# Side-chain edits in a minibinder against a FabA/FabZ dehydratase

Our target is the beta-hydroxyacyl-(acyl-carrier-protein) dehydratase FabA/FabZ from Chlorobiaceae: MRWLLIDKILEMAPGERALGVKCFSRSDLFFIDHFPGYPIVPGVLQIEMIAQLGGKCILADKQKLLPVLTSVKSAKFRKPIGPGDRVLIHVEVSMRKSYSLAKGSIELDGEHVSFAEVMYGHVPIPSGSINEHTASSLSGLPITGGI

Our starting design is a 94-residue minibinder: SEAKGLAILREALDVKEDEEEQADGGEETREHYALLRALRNKVLAALKLITDPAQKKQYRIWVIEDYADFYKENKLSERGYQRRKRLLAEAKAQ

Predicted complex (target, then binder):
Amino acid sequence: MRWLLIDKILEMAPGERALGVKCFSRSDLFFIDHFPGYPIVPGVLQIEMIAQLGGKCILADKQKLLPVLTSVKSAKFRKPIGPGDRVLIHVEVSMRKSYSLAKGSIELDGEHVSFAEVMYGHVPIPSGSINEHTASSLSGLPITGGI
Amino acid sequence: SEAKGLAILREALDVKEDEEEQADGGEETREHYALLRALRNKVLAALKLITDPAQKKQYRIWVIEDYADFYKENKLSERGYQRRKRLLAEAKAQ
Repeated sequence: MRWLLIDKILEMAPGERALGVKCFSRSDLFFIDHFPGYPIVPGVLQIEMIAQLGGKCILADKQKLLPVLTSVKSAKFRKPIGPGDRVLIHVEVSMRKSYSLAKGSIELDGEHVSFAEVMYGHVPIPSGSINEHTASSLSGLPITGGI
Repeated sequence: SEAKGLAILREALDVKEDEEEQADGGEETREHYALLRALRNKVLAALKLITDPAQKKQYRIWVIEDYADFYKENKLSERGYQRRKRLLAEAKAQ
């Protein structure tokens, strides 16, 4: 998975909630274009961080369901995140059989600075098609569509 | 039959005009209907990946039940909720 935006999972309650960590480096390639001389983490990456952690939380429930992002219901960005920052990613998941909702926030220096709500559709994993290695790789789901 | 089961599902996935005309029509209500429309596309795609007929039927029932619950929990159209409840019973009888 090309965009693995969770460095470490600190807490995991499968299908309910999770807490993760992401550290940003001056050398992270997306800072080159966003913006020269003024590096900040793009809002779309912050949404993806929340969505990836929510997807990991859903997969951890071991229901043989692949969470696929369908919508971003809302997003707010109150303060910039930049090089050298370490953030905590918080998600709470409401899991159903065919879909899930995740509410997430990103915490910087004890302050919640970004918020997003996302929806996933659940795709049943075909019997015998997905092994443990493949399922582990799918835990880093990318943002779908033009977000 | 599979054809009948799919028809029931397609009916449950469609947000009807008379459902949207009901209630306050606020921004939050429109957002909830938009979420269901986006979910519809993923549901139909997911069905094509399921080859086992029993699993397909179970998935259709899950979707209809979840749609009905979504209408109820988010206080969407009462007519739409009752429609999905009837469709759910019909799907289970298949």

Let's begin with the site. The target's strands supply V68, T70, S71, K73, Y99, L101 and the stretch from M119 to V123. Its loops add L65, R96, K97, S98, P124 and P126. The binder faces this mix of hydrophobic, polar and positively charged groups with helices 3 and 4.

We compare each variant of the binder with the best design so far, which we call the reference. All the structures and outcomes here come from computation, and none has been checked in the laboratory.

## 1. E73W

With E73W, predicted affinity decreases sharply. In the starting design, E73 on binder helix 4 forms a salt bridge with the target's R96. With tryptophan there, the model cannot place the binder reliably. A bulky, uncharged ring is presumably a poor substitute at this polar spot, and we keep the glutamate.

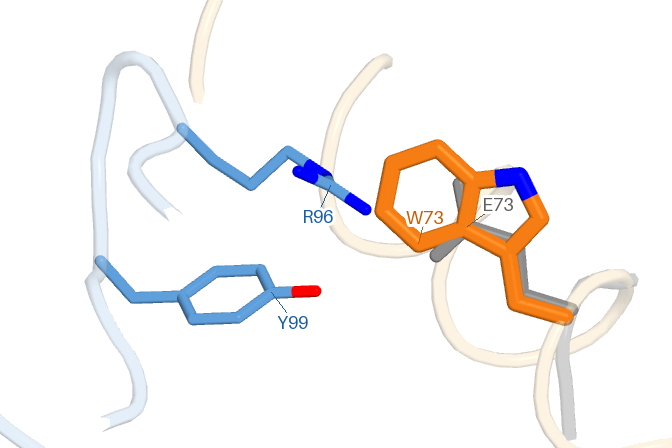
E73W laid onto the reference pose, with the old side chain in gray, the new one in orange, and target residues R96 and Y99 in blue. Only one of the repeated predictions is pictured each time, with dashes for its possible hydrogen bonds; some don't hold up in repeat predictions, and the text doesn't count them.

## 2. E73R

E73R leaves predicted binding about the same. That may surprise you, since a positive charge now sits close to target R96. But the binder's D69 picks up a salt bridge with R96, which may offset the loss of the original pairing. The starting design remains the reference.

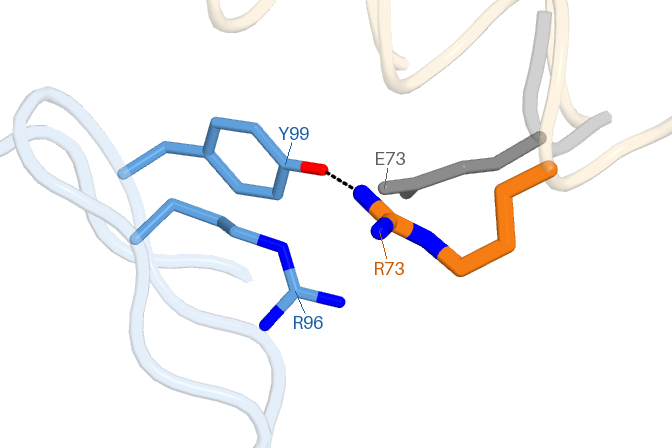
E73R beside target residues R96 and Y99.

## 3. L35V

L35V is far less likely to bind, by the model. On binder helix 3, L35 rests against the target's K73 and M119, whereas the valine variant has no dependable docked arrangement. Valine is shorter and, being beta-branched, less comfortable in a helix, and either property could matter. Leucine stays.

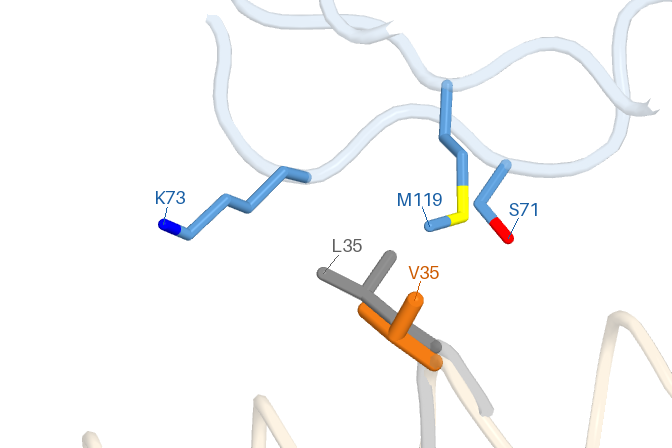
L35V laid onto the reference pose, with target residues S71, K73 and M119.

## 4. F70S

F70S comes out far behind in the prediction. The ring of F70, on binder helix 4, lies against target Y99. Once it becomes serine, the position of the whole binder is uncertain. A small hydroxyl side chain probably cannot replace that broad aromatic surface, so the reference is unchanged.

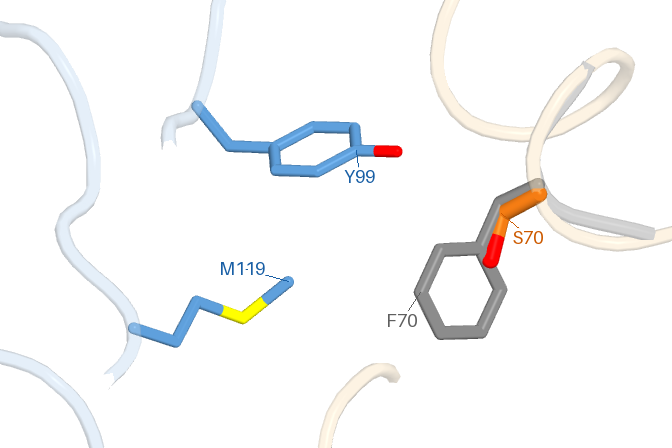
F70S on the reference pose, near target Y99 and M119.

## 5. L35M

With L35M, predicted affinity increases. Methionine touches the same target residues as leucine, K73 and M119. Elsewhere, binder E31 now leans on target K73, and binder F70 reaches target M119. A longer, flexible side chain may let both helices settle more closely, which would fit the poor showing of the shorter valine. We carry L35M forward in the new reference.

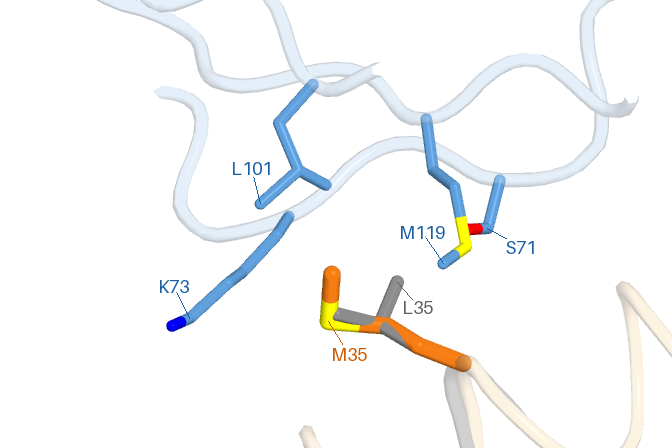
L35M with target residues S71, K73, L101 and M119, the old binder laid onto the new pose.

## 6. V63S

The V63S variant is expected to be a much weaker binder. V63, on binder helix 4, only grazes target S98, yet with serine the model finds no convincing complex. So light a contact does not explain so large an effect. Perhaps the helix needs a hydrophobic residue here to sit properly. We leave this edit behind.

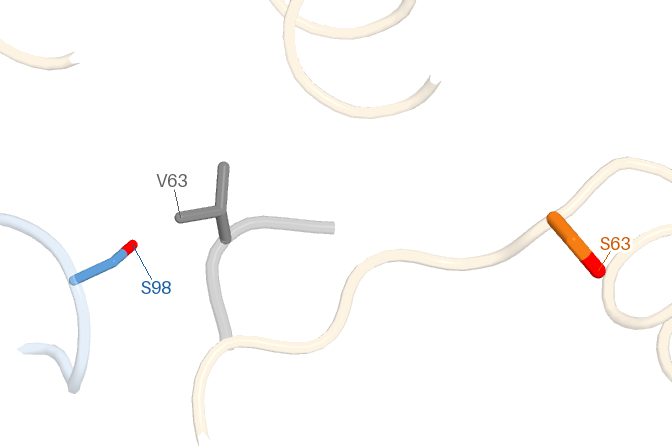
V63S laid onto the reference pose, next to target S98.

## 7. E73M

Predicted binding is much weaker with E73M. Methionine cannot form the glutamate's salt bridge to target R96, and no clear binding mode emerges. Both uncharged replacements at binder position 73 fare badly while arginine is tolerated, so the position may favor a charged, well-hydrated side chain of either sign. The reference keeps E73.

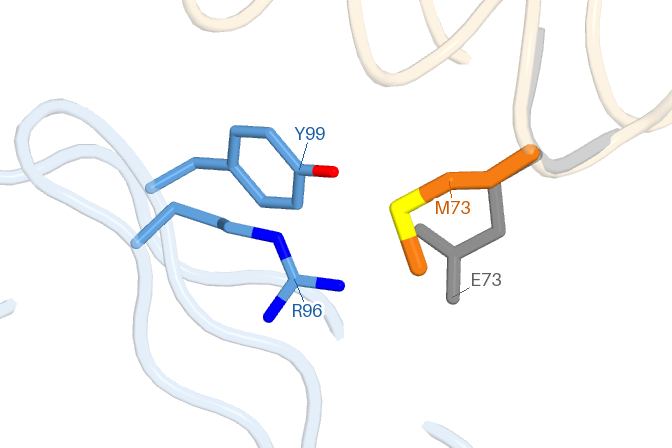
E73M on the reference pose, with target R96 and Y99.

## 8. D66K

D66K falls far behind the reference in the prediction. On binder helix 4, D66 hydrogen-bonds to the backbone of target K97 and S98 and to the S98 side chain, and it sits against target Y99. Lysine makes no lasting contact, and the binder shifts. Its M35 moves from target K73 to T70 and Y99, its H32 loses a hydrogen bond to K73, and its E31 trades packing on K73 for a salt bridge. That new pairing apparently cannot make up for losing hold of the loop. We retain D66.

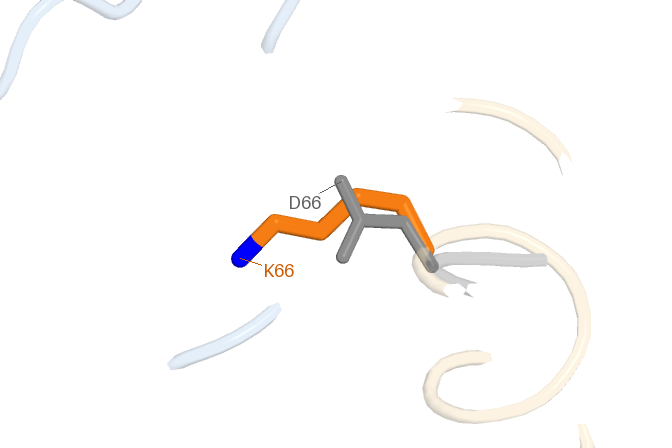
D66K, with the old binder laid onto the new pose.

## 9. D66S

For D66S, predicted affinity decreases steeply. Where aspartate holds the target loop at K97 and S98, serine leaves the model unsure how the proteins meet. Being small and polar does not seem to be enough. The loop probably needs the reach and hydrogen-bond acceptors of a carboxylate, and the aspartate stays.

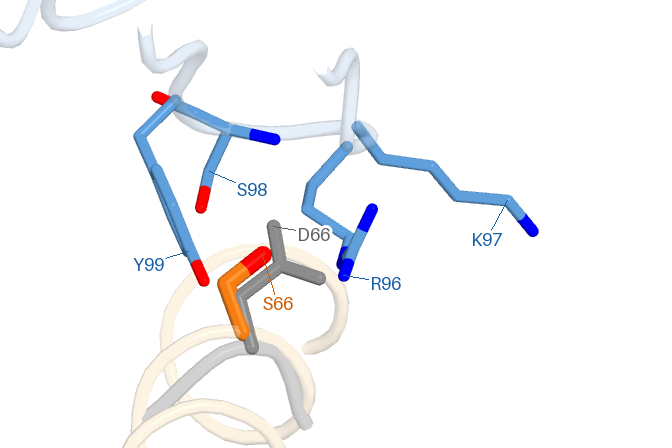
D66S laid onto the reference pose, with target residues R96, K97, S98 and Y99.

## 10. F70W

By the model, F70W makes the design much less likely to bind. In the reference, binder F70 fits against target Y99 and M119. Tryptophan merely brushes target R96 and Y99, and binder H32 loses its hydrogen bond to target K73. Aromatic character alone therefore seems insufficient, as the larger ring may not fit where phenylalanine does. We keep F70.

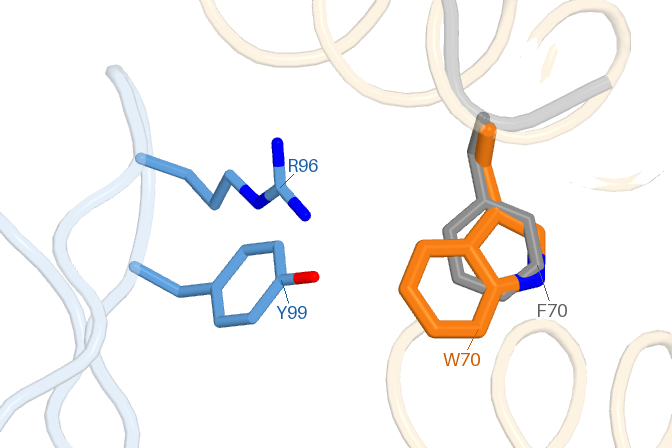
F70W near target R96 and Y99, with the old binder laid onto the new pose.

## 11. L39R

L39R makes predicted binding far weaker. From binder helix 3, L39 covers target Y99 and M119, the same pair that binder F70 meets. The arginine variant cannot be docked with any certainty. The likely difficulty is burying a long, charged side chain on a hydrophobic patch. The edit is dropped.

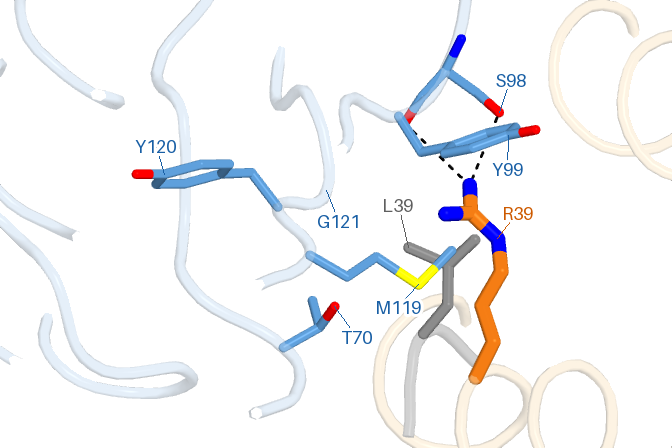
L39R among target residues including T70, Y99, M119 and G121.

## 12. Q55Y

With Q55Y, we expect a much weaker binder. Q55, on binder helix 4, has no persistent contact with the target, while tyrosine reaches target P124. The contacts do not explain this result, but it reminds us that an added contact need not improve a design. The reference stands.

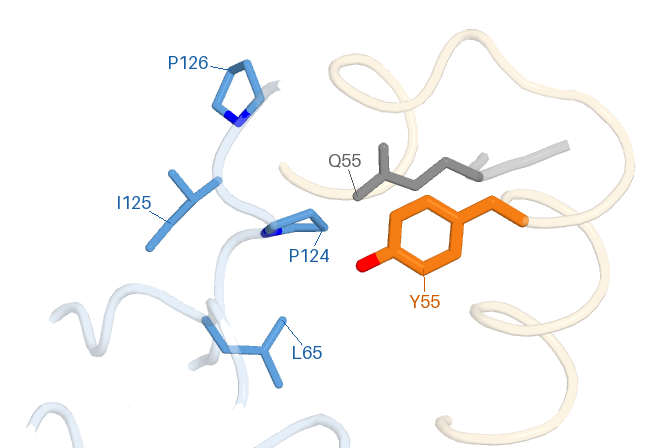
Q55Y with target residues L65, P124, I125 and P126.

## 13. K42R

K42R comes out roughly level in the prediction. The lysine on binder helix 3 lies across target V68 and T70. Arginine keeps those contacts and also touches target G121. Both side chains offer a long stem with a positive tip, which may be why they are interchangeable here. With no clear gain, we stay with lysine.

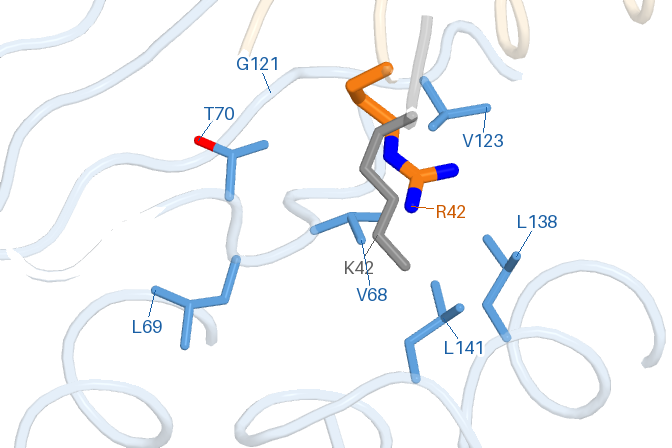
K42R among target residues including V68, T70, G121 and V123.

## 14. F70V

F70V brings a large decrease in predicted affinity. Phenylalanine's packing against target Y99 and M119 gives way to glancing contact with R96 and Y99, and the binder shifts. Its E31, H32 and M35 lose contacts with target K73, while its M35, K42 and Y59 gain contacts with target Y99, M119 and S98, respectively. Taken with serine and tryptophan, this suggests a space suited to phenylalanine's size and flat shape. F70 remains.

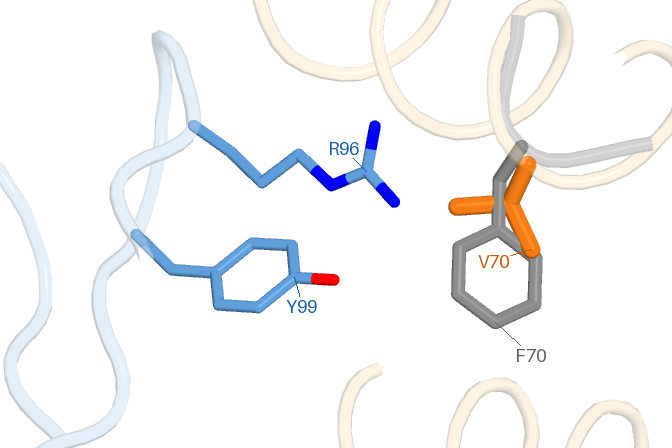
F70V beside target R96 and Y99, the old binder laid onto the new pose.

## 15. W62Y

The model rates W62Y far less likely to bind. W62, on binder helix 4, lies against target K97, but tyrosine finds no regular partner. Binder D66 also loses its hydrogen bond to the K97 backbone, and binder E31 no longer packs against target K73. The broad indole may both cover K97 and steady that loop for the aspartate. We hold on to tryptophan.

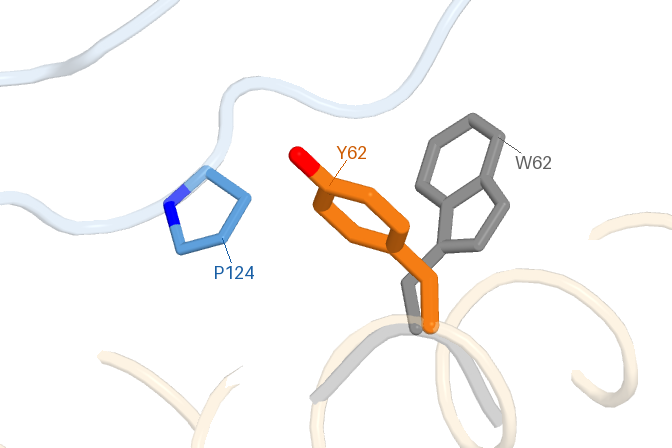
W62Y and target P124, with the old binder laid onto the new pose.

## 16. V63M

V63M comes out ahead in the prediction. Valine hardly reaches target S98, whereas methionine packs against it. Since serine does badly here, a reasonable reading is that binder position 63 prefers a hydrophobic side chain and benefits from extra length. The reference becomes L35M+V63M.

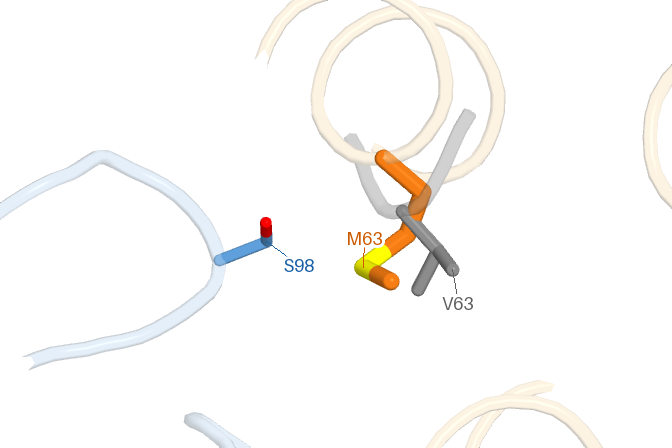
V63M next to target S98.

## 17. D66L

With D66L, predicted binding is far weaker. In the current reference, binder D66 hydrogen-bonds to the backbone and side chain of target S98 and rests on target Y99. Leucine only skims S98, and the binder adopts a different pose. Leucine branches much as aspartate does, but its side chain cannot accept hydrogen bonds, which again points to a need for the carboxylate. D66 is kept.

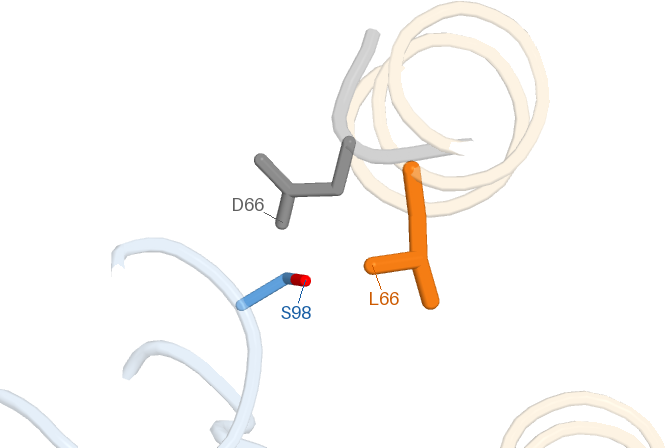
D66L near target S98, with the old binder laid onto the new pose.

## 18. E31I

The E31I variant is expected to be a stronger binder. In this reference, E31 on binder helix 3 makes only marginal contact with target K73. Isoleucine nestles against that lysine, plausibly using the hydrocarbon part of its side chain as a packing surface. Binder M63 loses its packing on target S98, so that contact may not be the whole reason V63M helps. E31I joins the reference.

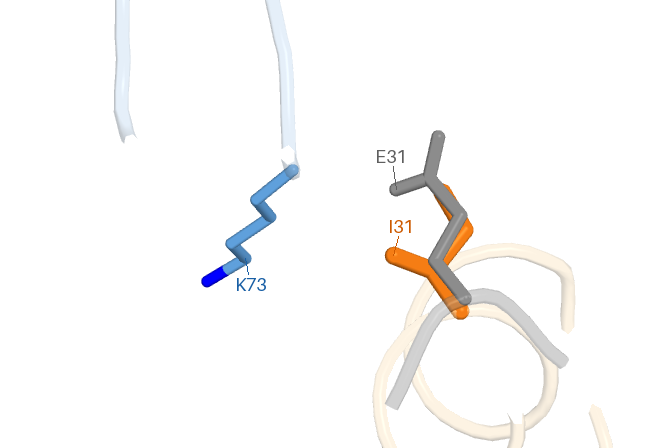
E31I beside target K73.

## What this target wants from a binder

The best design in the series is E31I+L35M+V63M. It comes out far ahead of the start in the prediction, and its interface is modelled with confidence.

Here is its sequence: SEAKGLAILREALDVKEDEEEQADGGEETRIHYAMLRALRNKVLAALKLITDPAQKKQYRIWMIEDYADFYKENKLSERGYQRRKRLLAEAKAQ

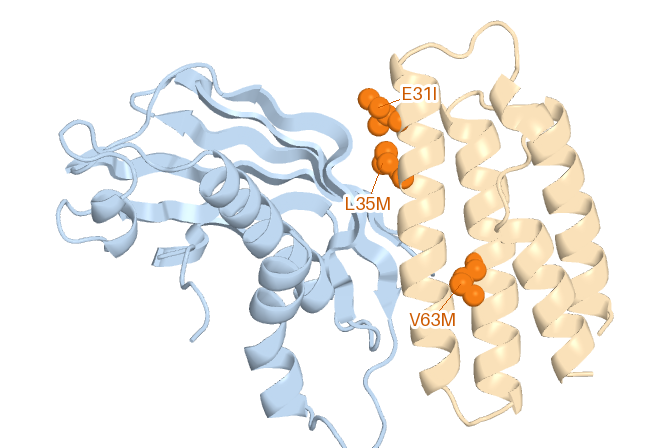
The whole final complex, with the target in pale blue, the binder in pale orange, and the side chains changed by E31I+L35M+V63M as orange spheres.

At the center of the site, the predictions favor well-fitted hydrophobic side chains over target Y99 and M119. The binder supplies leucine at 39 and phenylalanine at 70, with a long, flexible methionine at 35 spanning target M119 and K73. That lysine takes both kinds of partner: binder I31 packs against it, while binder E28 forms a salt bridge and H32 a hydrogen bond.

At the target loop from R96 to S98, the predictions favor an aspartate at binder position 66 for hydrogen bonding and a tryptophan at 62 against target K97. They also prefer methionine at binder position 63 and a charged residue at 73, where glutamate pairs directly with target R96.

Elsewhere, binder position 42 accepts lysine or arginine over target V68 and T70. The binder's A46 and I50 cover the target around V123 and P124, and its Y59 hydrogen-bonds to the backbone of target H122, though no variant tests these positions.

Finally, the model disfavors several changes to the binder: replacing D66 or F70, shortening 35, shrinking the ring at 62, and putting arginine at 39, tyrosine at 55, serine at 63 or a hydrophobic residue at 73. Its gains come from adjusting hydrophobic packing at 31, 35 and 63 while leaving the aspartate and the aromatic contacts in place.